Designing a nanobody against 6-pyruvoyl tetrahydrobiopterin synthase

Target, 6-pyruvoyl tetrahydrobiopterin synthase: MQRVAKTSEMKTAGKMTFLSRTETFAAAHRLSSKSLNDEENRKLFGKCNQSHGHNYKVMVTVRGKIDPISGMFMNIYQLQEYMQEAIMEPLDHKNLDQDVDFFADVISTTENLAVYIWNNLEKILPSGCLYKVKVYESDRNFIVYKGN

Starting nanobody, numbered sequentially along its chain: QVQLVESGGGSVQAGGSLRLSCAASGQSVRFYNMGWFRQAPGKEREGVAALRAFGTGAYYADSVKGRFTVSLDNAKNTVYLQMNSLKPEDTALYYCAANNDLYIDLLGPEDYKYWGQGTQVTVSA

This is the structural model for those sequences.
């Protein structure tokens, strides 16, 4: 049953906010281009042409207007559920190249991983609320994708 | 983009029961507000029952409270409307609808983006 917001709840209603949540997952992969022979792959990717793993960190940022009844755009539990479906279930403890259909034909670079995650999230999130996906492959190295 | 297909409609005598199904494809219904609506000839489409996204509540029109129950089977990606103690006034074309925006009027048809084709329910006296 829907109720009408009180006057005090309307003070911040409609203001735009950003909500971020971070998760970690572990995955293995190698960098190899099907367009290159073995020697070319070794030269281009170096040690990354060998199988290895990362403890990836992913930050997802969504944006939206404050709802006057709840006082929020999206609670953090809801964002967690989106991330479980779109990120954790398909990627955690997986070999990206072998276990994730997308990476059978796409090189599993951090850039392409960020795009993959964005696409999964966009399918289930409210329209237009996805703002940024940031993927760390290490403490120091990350990729940001904001859709395009 | 979610696609919805209703089934389970039919003819029944007053006092009888029917269960409608709304099979979804393309996306998990867990992330959607799911509504059941109905339209009798010459009348506007009206909200009957709805299930808020993430399973956080079920809502009913006053005319069906205590008789109808909405539920979700995540494994089958299907939403059900159990209709008990049916009355001739329940005769209508029944629609399933979905919207994944978080804060909508759950029984308001204008707030729903995705619609099925409908299934006919006819209740004879």
């Amino acid at each position: 049953m829907q109720r009408v917001a009180k006057t005090s709840e309307m003070k911040t209603a409609g203001k735009m906010t950003f909500l971020s949540r971070t998760e970690t997952f572990a995955a293995a992969h190698r960098l190899s281009s099907k367009s290159l022979n073995d020697e070319e792959n070794r030269k281009l990717f170096g040690k990354c042409n060998q199988s290895h793993g990362h403890n990836y960190k992913v930050m997802v940022t969504v944006r939206g207007k404050i709802d006057p009844i709840s006082g929020m755009f999206m609670n953090i539990y809801q964002l967690q559920e989106y991330m479980q479906e779109a990120i954790m279930e398909p990627l955690d403890h997986k070999n990206l190249d072998q276990d994730v259909d997308f990476f059978a034909d796409v090189i599993s670079t951090t850039e392409n991983l960020a795009v993959y995650i964005w696409n999964n999230l966009e399918k289930i999130l409210p329209s237009g609320c996805l703002y940024k996906v940031k993927v760390y492959e290490s403490d120091r190295n990350f990729i940001v994708y904001k859709g395009n | 983009q979610v696609q919805l297909v209703e089934s389970g409609g039919g003819s029944v005598q007053a006092g009888g029961s029917l269960r409608l199904s709304c099979a979804a494809s393309g996306q998990s219904v867990r992330f959607y507000n799911m509504g059941w609506f109905r339209q009798a000839p010459g009348k506007e489409r009206e909200g009957v029952a709805a299930l808020r996204a993430f399973g956080t509540g079920a809502y009913y029109a006053d005319s069906v409270k205590g008789r109808f129950t909405v539920s979700l089977d995540n494994a089958k990606n299907t939403v059900y409307l159990q209709m008990n103690s049916l009355k001739p006034e329940d005769t209508a074309l029944y629609y399933c609808a979905a919207n994944n925006d978080l804060y909508i009027d759950l029984l308001g048809p204008e707030d729903y983006k995705y619609w099925g084709q409908g299934t006919q329910v006819t209740v004879s006296a």

All structures and outcomes here are computed predictions, and none has been checked by experiment.

1. Q: The binder's F31, in CDR1, rests against target Y82, E85 and I124, while D105 in CDR3 has no steady contact. Are F31→Y and D105→G together likely to strengthen binding?

A: No, they probably weaken it greatly. The model can no longer place the binder reliably. The added hydroxyl may suit this partly greasy patch poorly, or glycine may loosen CDR3.

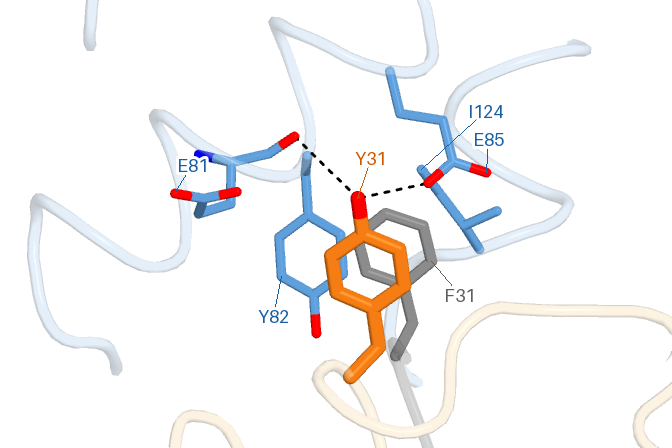
F31→Y beside target E81, Y82, E85 and I124, with the old side chain gray, the new one orange and target residues blue. Dashes in these pictures mark polar contacts in a single prediction; only those that persist from model to model count as bonds in the text.

2. Q: In CDR3, Y103 lies against target D67 and F73 and hydrogen-bonds to S70 and the F73 backbone. What verdict would you give Y103→H?

A: Favourable; predicted binding goes up, and this becomes the running best. Histidine keeps the D67 contact and the backbone bond but gives up S70, while the binder's D101 gains a bond to the target's S127 backbone. The smaller ring may let the loop settle better.

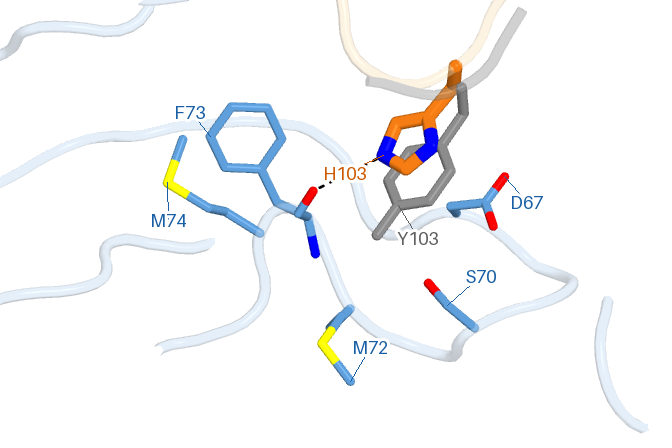
Y103→H with target D67, S70, M72, F73 and M74.

3. Q: The binder's D101 now bonds to the target's S127 backbone, and D111, also in CDR3, has no steady contact. Are D101→G and D111→E harmful or helpful to the complex?

A: Harmful, the model predicts. Neither new residue holds on to the target. Losing the S127 bond is the likelier cause, though the pair leaves that unproven.

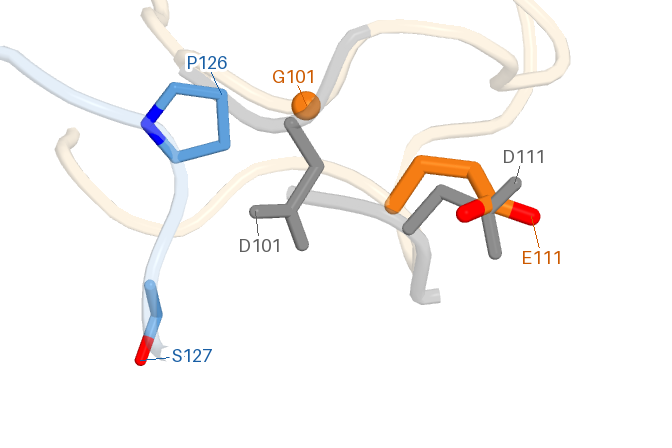
D101→G and D111→E with target P126 and S127.

4. Q: Q27 in CDR1 leans on target K123, and the binder's D105 grazes target Q2. What do Q27→M and D105→N do to affinity?

A: Nothing meaningful; predicted affinity holds steady, and the running best stays. M27 leaves K123, N105 still grazes Q2, and D101 loses its S127 bond. Those lost contacts seem either modest in value or offset by something unseen.

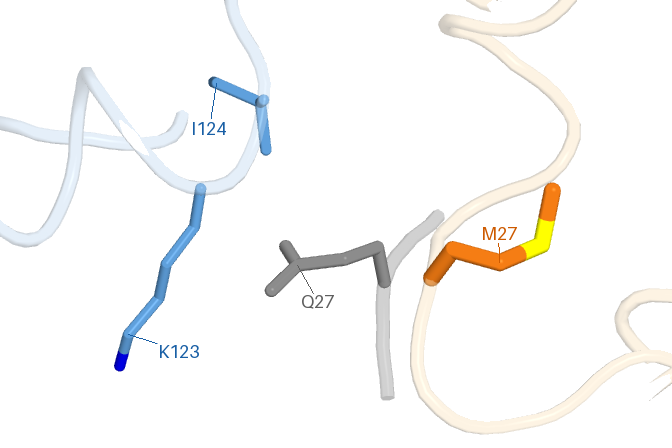
Q27→M with target K123 and I124.

5. Q: N100 in CDR3 hydrogen-bonds to the backbone of target I124 and L125. Would dropping N100→D from the panel mean missing a better binder?

A: No, drop it; predicted binding declines sharply, and no dependable complex emerges. Aspartate is about the size of asparagine but cannot donate a hydrogen bond. It probably puts a negative charge against backbone carbonyls that need a donor.

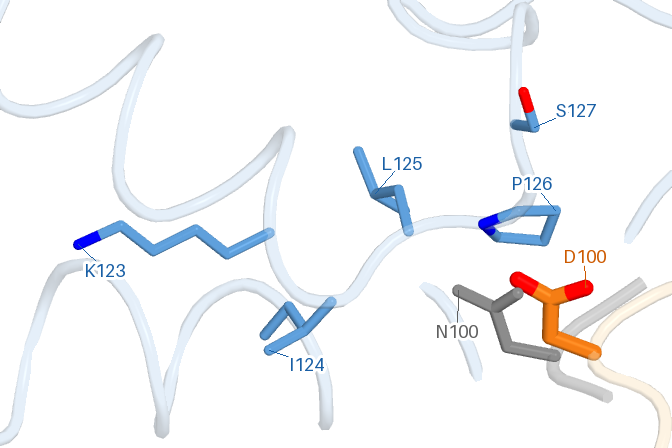
N100→D with target K123, I124, L125, P126 and S127.

6. Q: Besides N100's bonds to target I124 and L125, CDR3 has a backbone hydrogen bond from I104 to target Q2. If we make N100→H and I104→W, do we lose affinity?

A: Yes, predicted affinity falls steeply, and the binder's position becomes uncertain. Histidine can donate a bond, but its rigid ring may point the wrong way. The bulky tryptophan could equally be responsible.

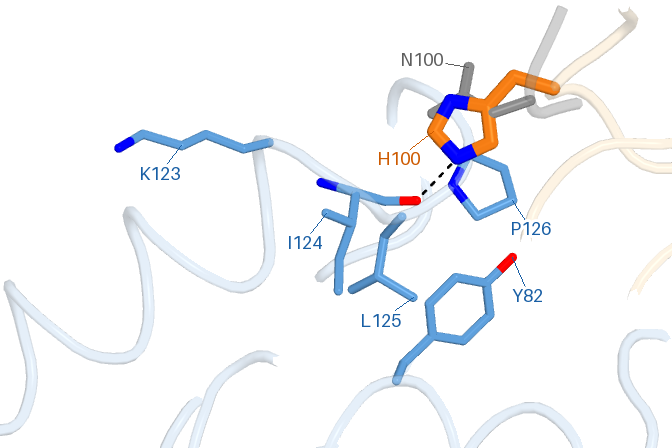
N100→H with target Y82, K123, I124, L125 and P126.

7. Q: Y32 in CDR1 only brushes target K123, while the binder's N100 holds the I124 and L125 backbone. Are Y32→L and N100→Q likely to strengthen binding?

A: Yes, likely, and both join the running best. L32 makes no steady contact, and Q100 bonds to the backbone of target K123 and L125. The binder's Q27 gains a bond to the K123 backbone and D101 adds one to S127, though L102 slips off target F73. A longer amide plausibly fits this stretch better, but L32 may share the credit.

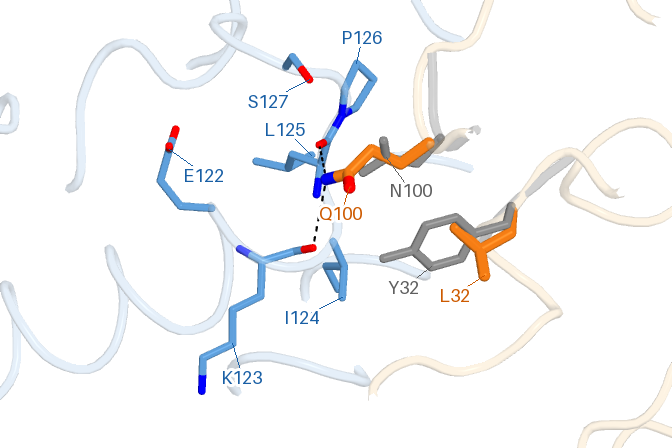
N100→Q and Y32→L with target E122 through S127.

8. Q: Neither A53 in CDR2 nor D111 in CDR3 touches the target steadily. What verdict would you give A53→S with D111→E?

A: Favourable; predicted binding goes up, and both are carried forward. Neither new residue makes a steady contact, so the contacts do not explain the gain. D111→E was also in the losing pair of trial 3, and its own effect is unknown.

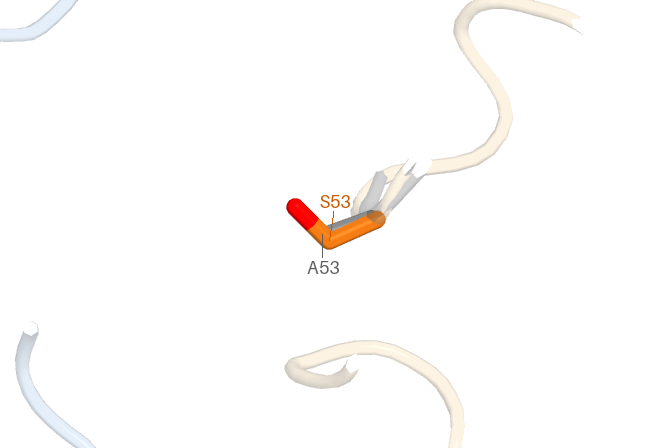
A53→S, with no target residue close enough to draw.

9. Q: R30 in CDR1 forms a salt bridge with target E81. Is R30→M harmful or helpful to the complex?

A: Harmful, by prediction. Methionine still lies against E81, and the binder's I104 regains a backbone bond to target Q2, but the salt bridge is gone. The positive charge seems to supply something that a long side chain alone cannot.

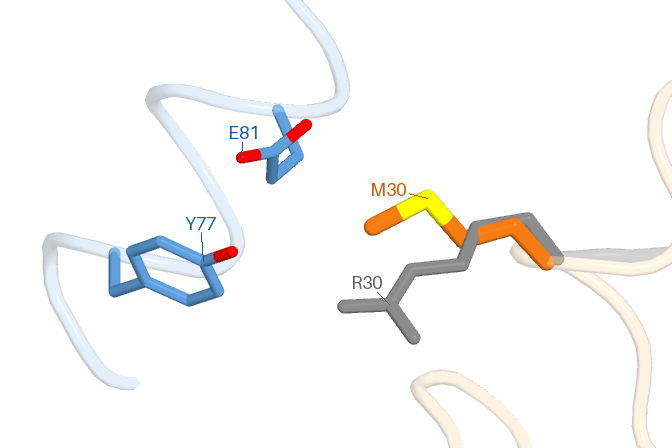
R30→M with target Y77 and E81.

10. Q: F54 in CDR2 sits on target Q78, E81 and Y82, and L102 in CDR3 on target M74 and P126. What do F54→L and L102→F do to affinity?

A: They lower predicted affinity a great deal. Yet L54 keeps the same partners, F102 adds target F73, Q78 and Y82, and the binder's K113 gains a bond to target S127. The contacts do not account for the drop. Leucine may cover the helix less well, or F102 may crowd the site.

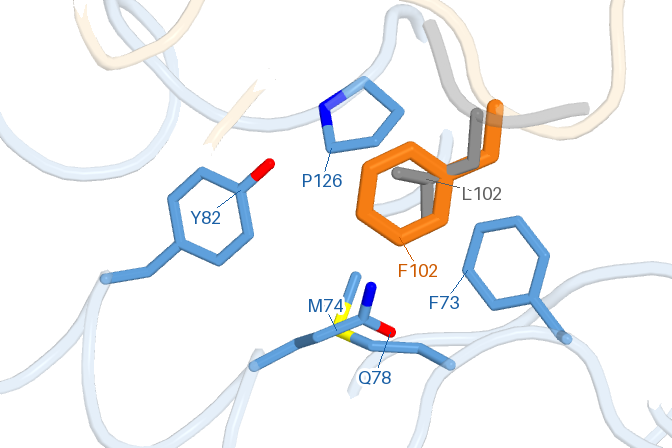
L102→F with target F73, M74, Q78, Y82 and P126.

11. Q: The binder's Q27 bonds to the target's K123 backbone and touches I124, while F54 covers target Q78, E81 and Y82. Would skipping Q27→S with F54→K mean missing a better binder?

A: No, skip it; predicted binding declines heavily, with no reliable placement. Lysine might have paired with E81, but it lacks a flat, nonpolar face for the helix. Serine may also be too short to reach K123.

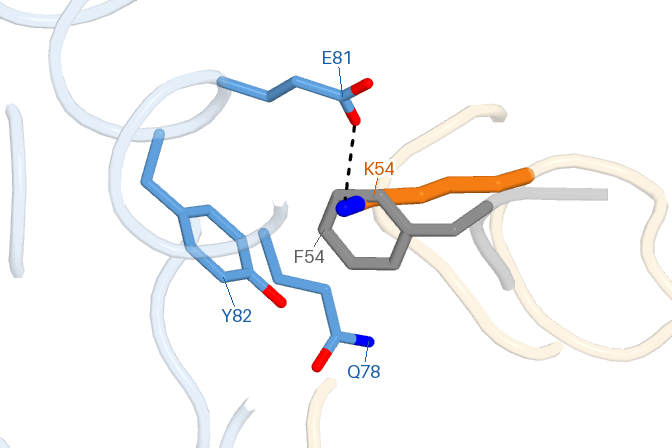
F54→K with target Q78, E81 and Y82.

12. Q: The binder's R30 pairs with target E81, and L102 nestles against target M74 and P126. If we make R30→T and L102→Y, do we lose affinity?

A: Yes, predicted affinity falls a long way. T30 hardly reaches E81. Y102 keeps leucine's partners and bonds to target Q78 and Y82, but the binder's H103 loses its bond to the F73 backbone. The missing salt bridge probably costs something, as in trial 9, and the larger ring may displace its neighbour.

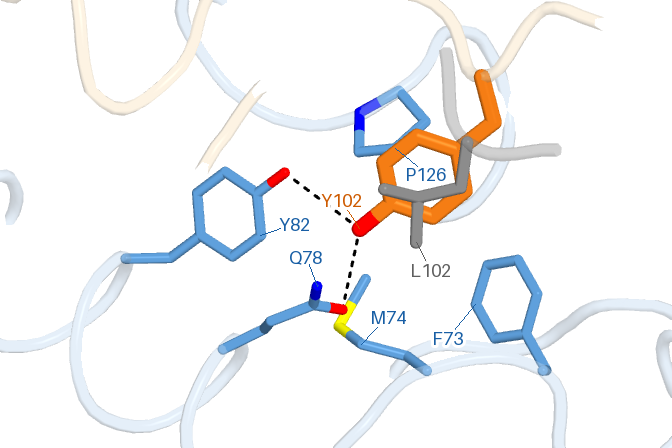
L102→Y with target F73, M74, Q78, Y82 and P126.

13. Q: The binder's Q27 and Q100 both bond to the target's K123 backbone, with Q27 also touching I124 and Q100 also bonding to L125. Are Q27→K and Q100→N likely to strengthen binding?

A: No, they probably weaken it. K27 keeps its bond and lies against K123, but N100 holds only L125. The binder's D101 loses a bond to target S127, while K113 gains one. The shorter amide may lack reach, or lysine may be unwelcome beside the target's own lysine.

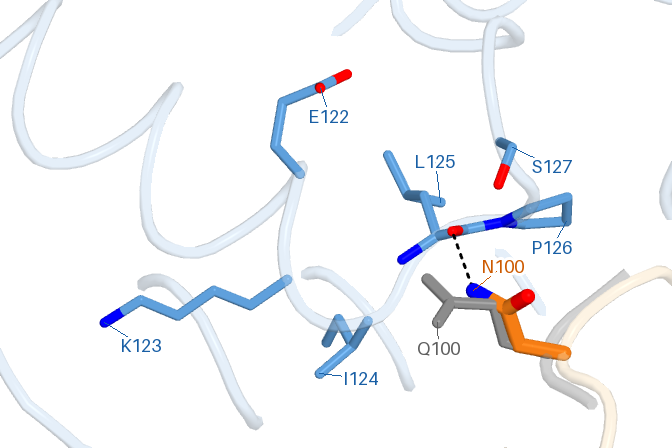
Q100→N with target E122 through S127.

14. Q: The binder's L102 rests on target M74 and P126. What verdict would you give L102→D?

A: Strongly unfavourable; predicted binding goes far down. Aspartate leaves M74 and only skims P126, and the binder's H103 loses its bond to the F73 backbone. A short, charged group probably cannot replace leucine on this greasy surface.

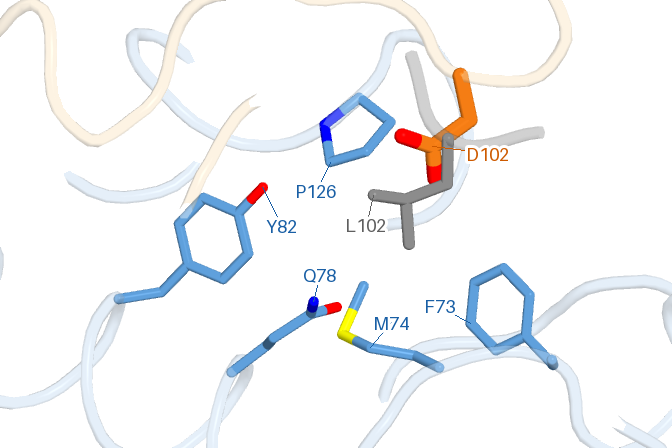
L102→D with target F73, M74, Q78, Y82 and P126.

15. Q: S28 in CDR1 has no steady contact, and the binder's F54 lies on target Q78, E81 and Y82. Are S28→A and F54→E harmful or helpful to the complex?

A: Very harmful, according to the model, which finds no trustworthy arrangement. Glutamate removes the ring and would bring a negative charge close to E81. That is the likelier cause, though S28→A is not tested alone.

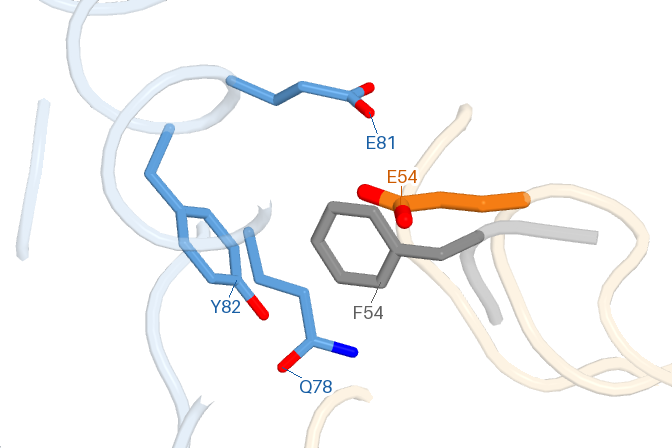
F54→E, laid onto the earlier design's pose, with target Q78, E81 and Y82.

The best design overall comes from trial 8 and carries Y32→L, A53→S, N100→Q, Y103→H and D111→E. It has a confidently modelled interface and is predicted to bind far better than the starting nanobody.

Final sequence: QVQLVESGGGSVQAGGSLRLSCAASGQSVRFLNMGWFRQAPGKEREGVAALRSFGTGAYYADSVKGRFTVSLDNAKNTVYLQMNSLKPEDTALYYCAANQDLHIDLLGPEEYKYWGQGTQVTVSA

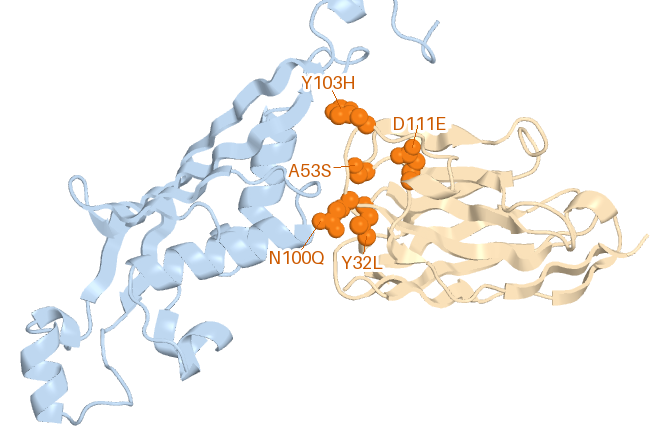
The final complex, with the target pale blue, the binder pale orange and side chains that differ from the start as orange spheres.

So what does this target want from a binder? On its helix spanning Q78 to E85, the predictions favor phenylalanines at binder positions 31 and 54 and an arginine at 30 to pair with E81. Every replacement of those rings fares badly, though always alongside a second change.

Along the target's K123 to S127, the predictions favor hydrogen bonds to the backbone. These come from a neutral amide at binder position 100, preferably glutamine, supported by D101 and the apparently more replaceable Q27. At the neighbouring loop, they favor leucine at binder position 102 against target M74 and P126, and histidine at 103 against target D67 and F73.

The predictions argue against a negative charge at binder positions 100 and 102, and against removing the positive one at 30. With less certainty, they also disfavor a charge at 54 or an aromatic ring at 102, even when that ring touches more of the target.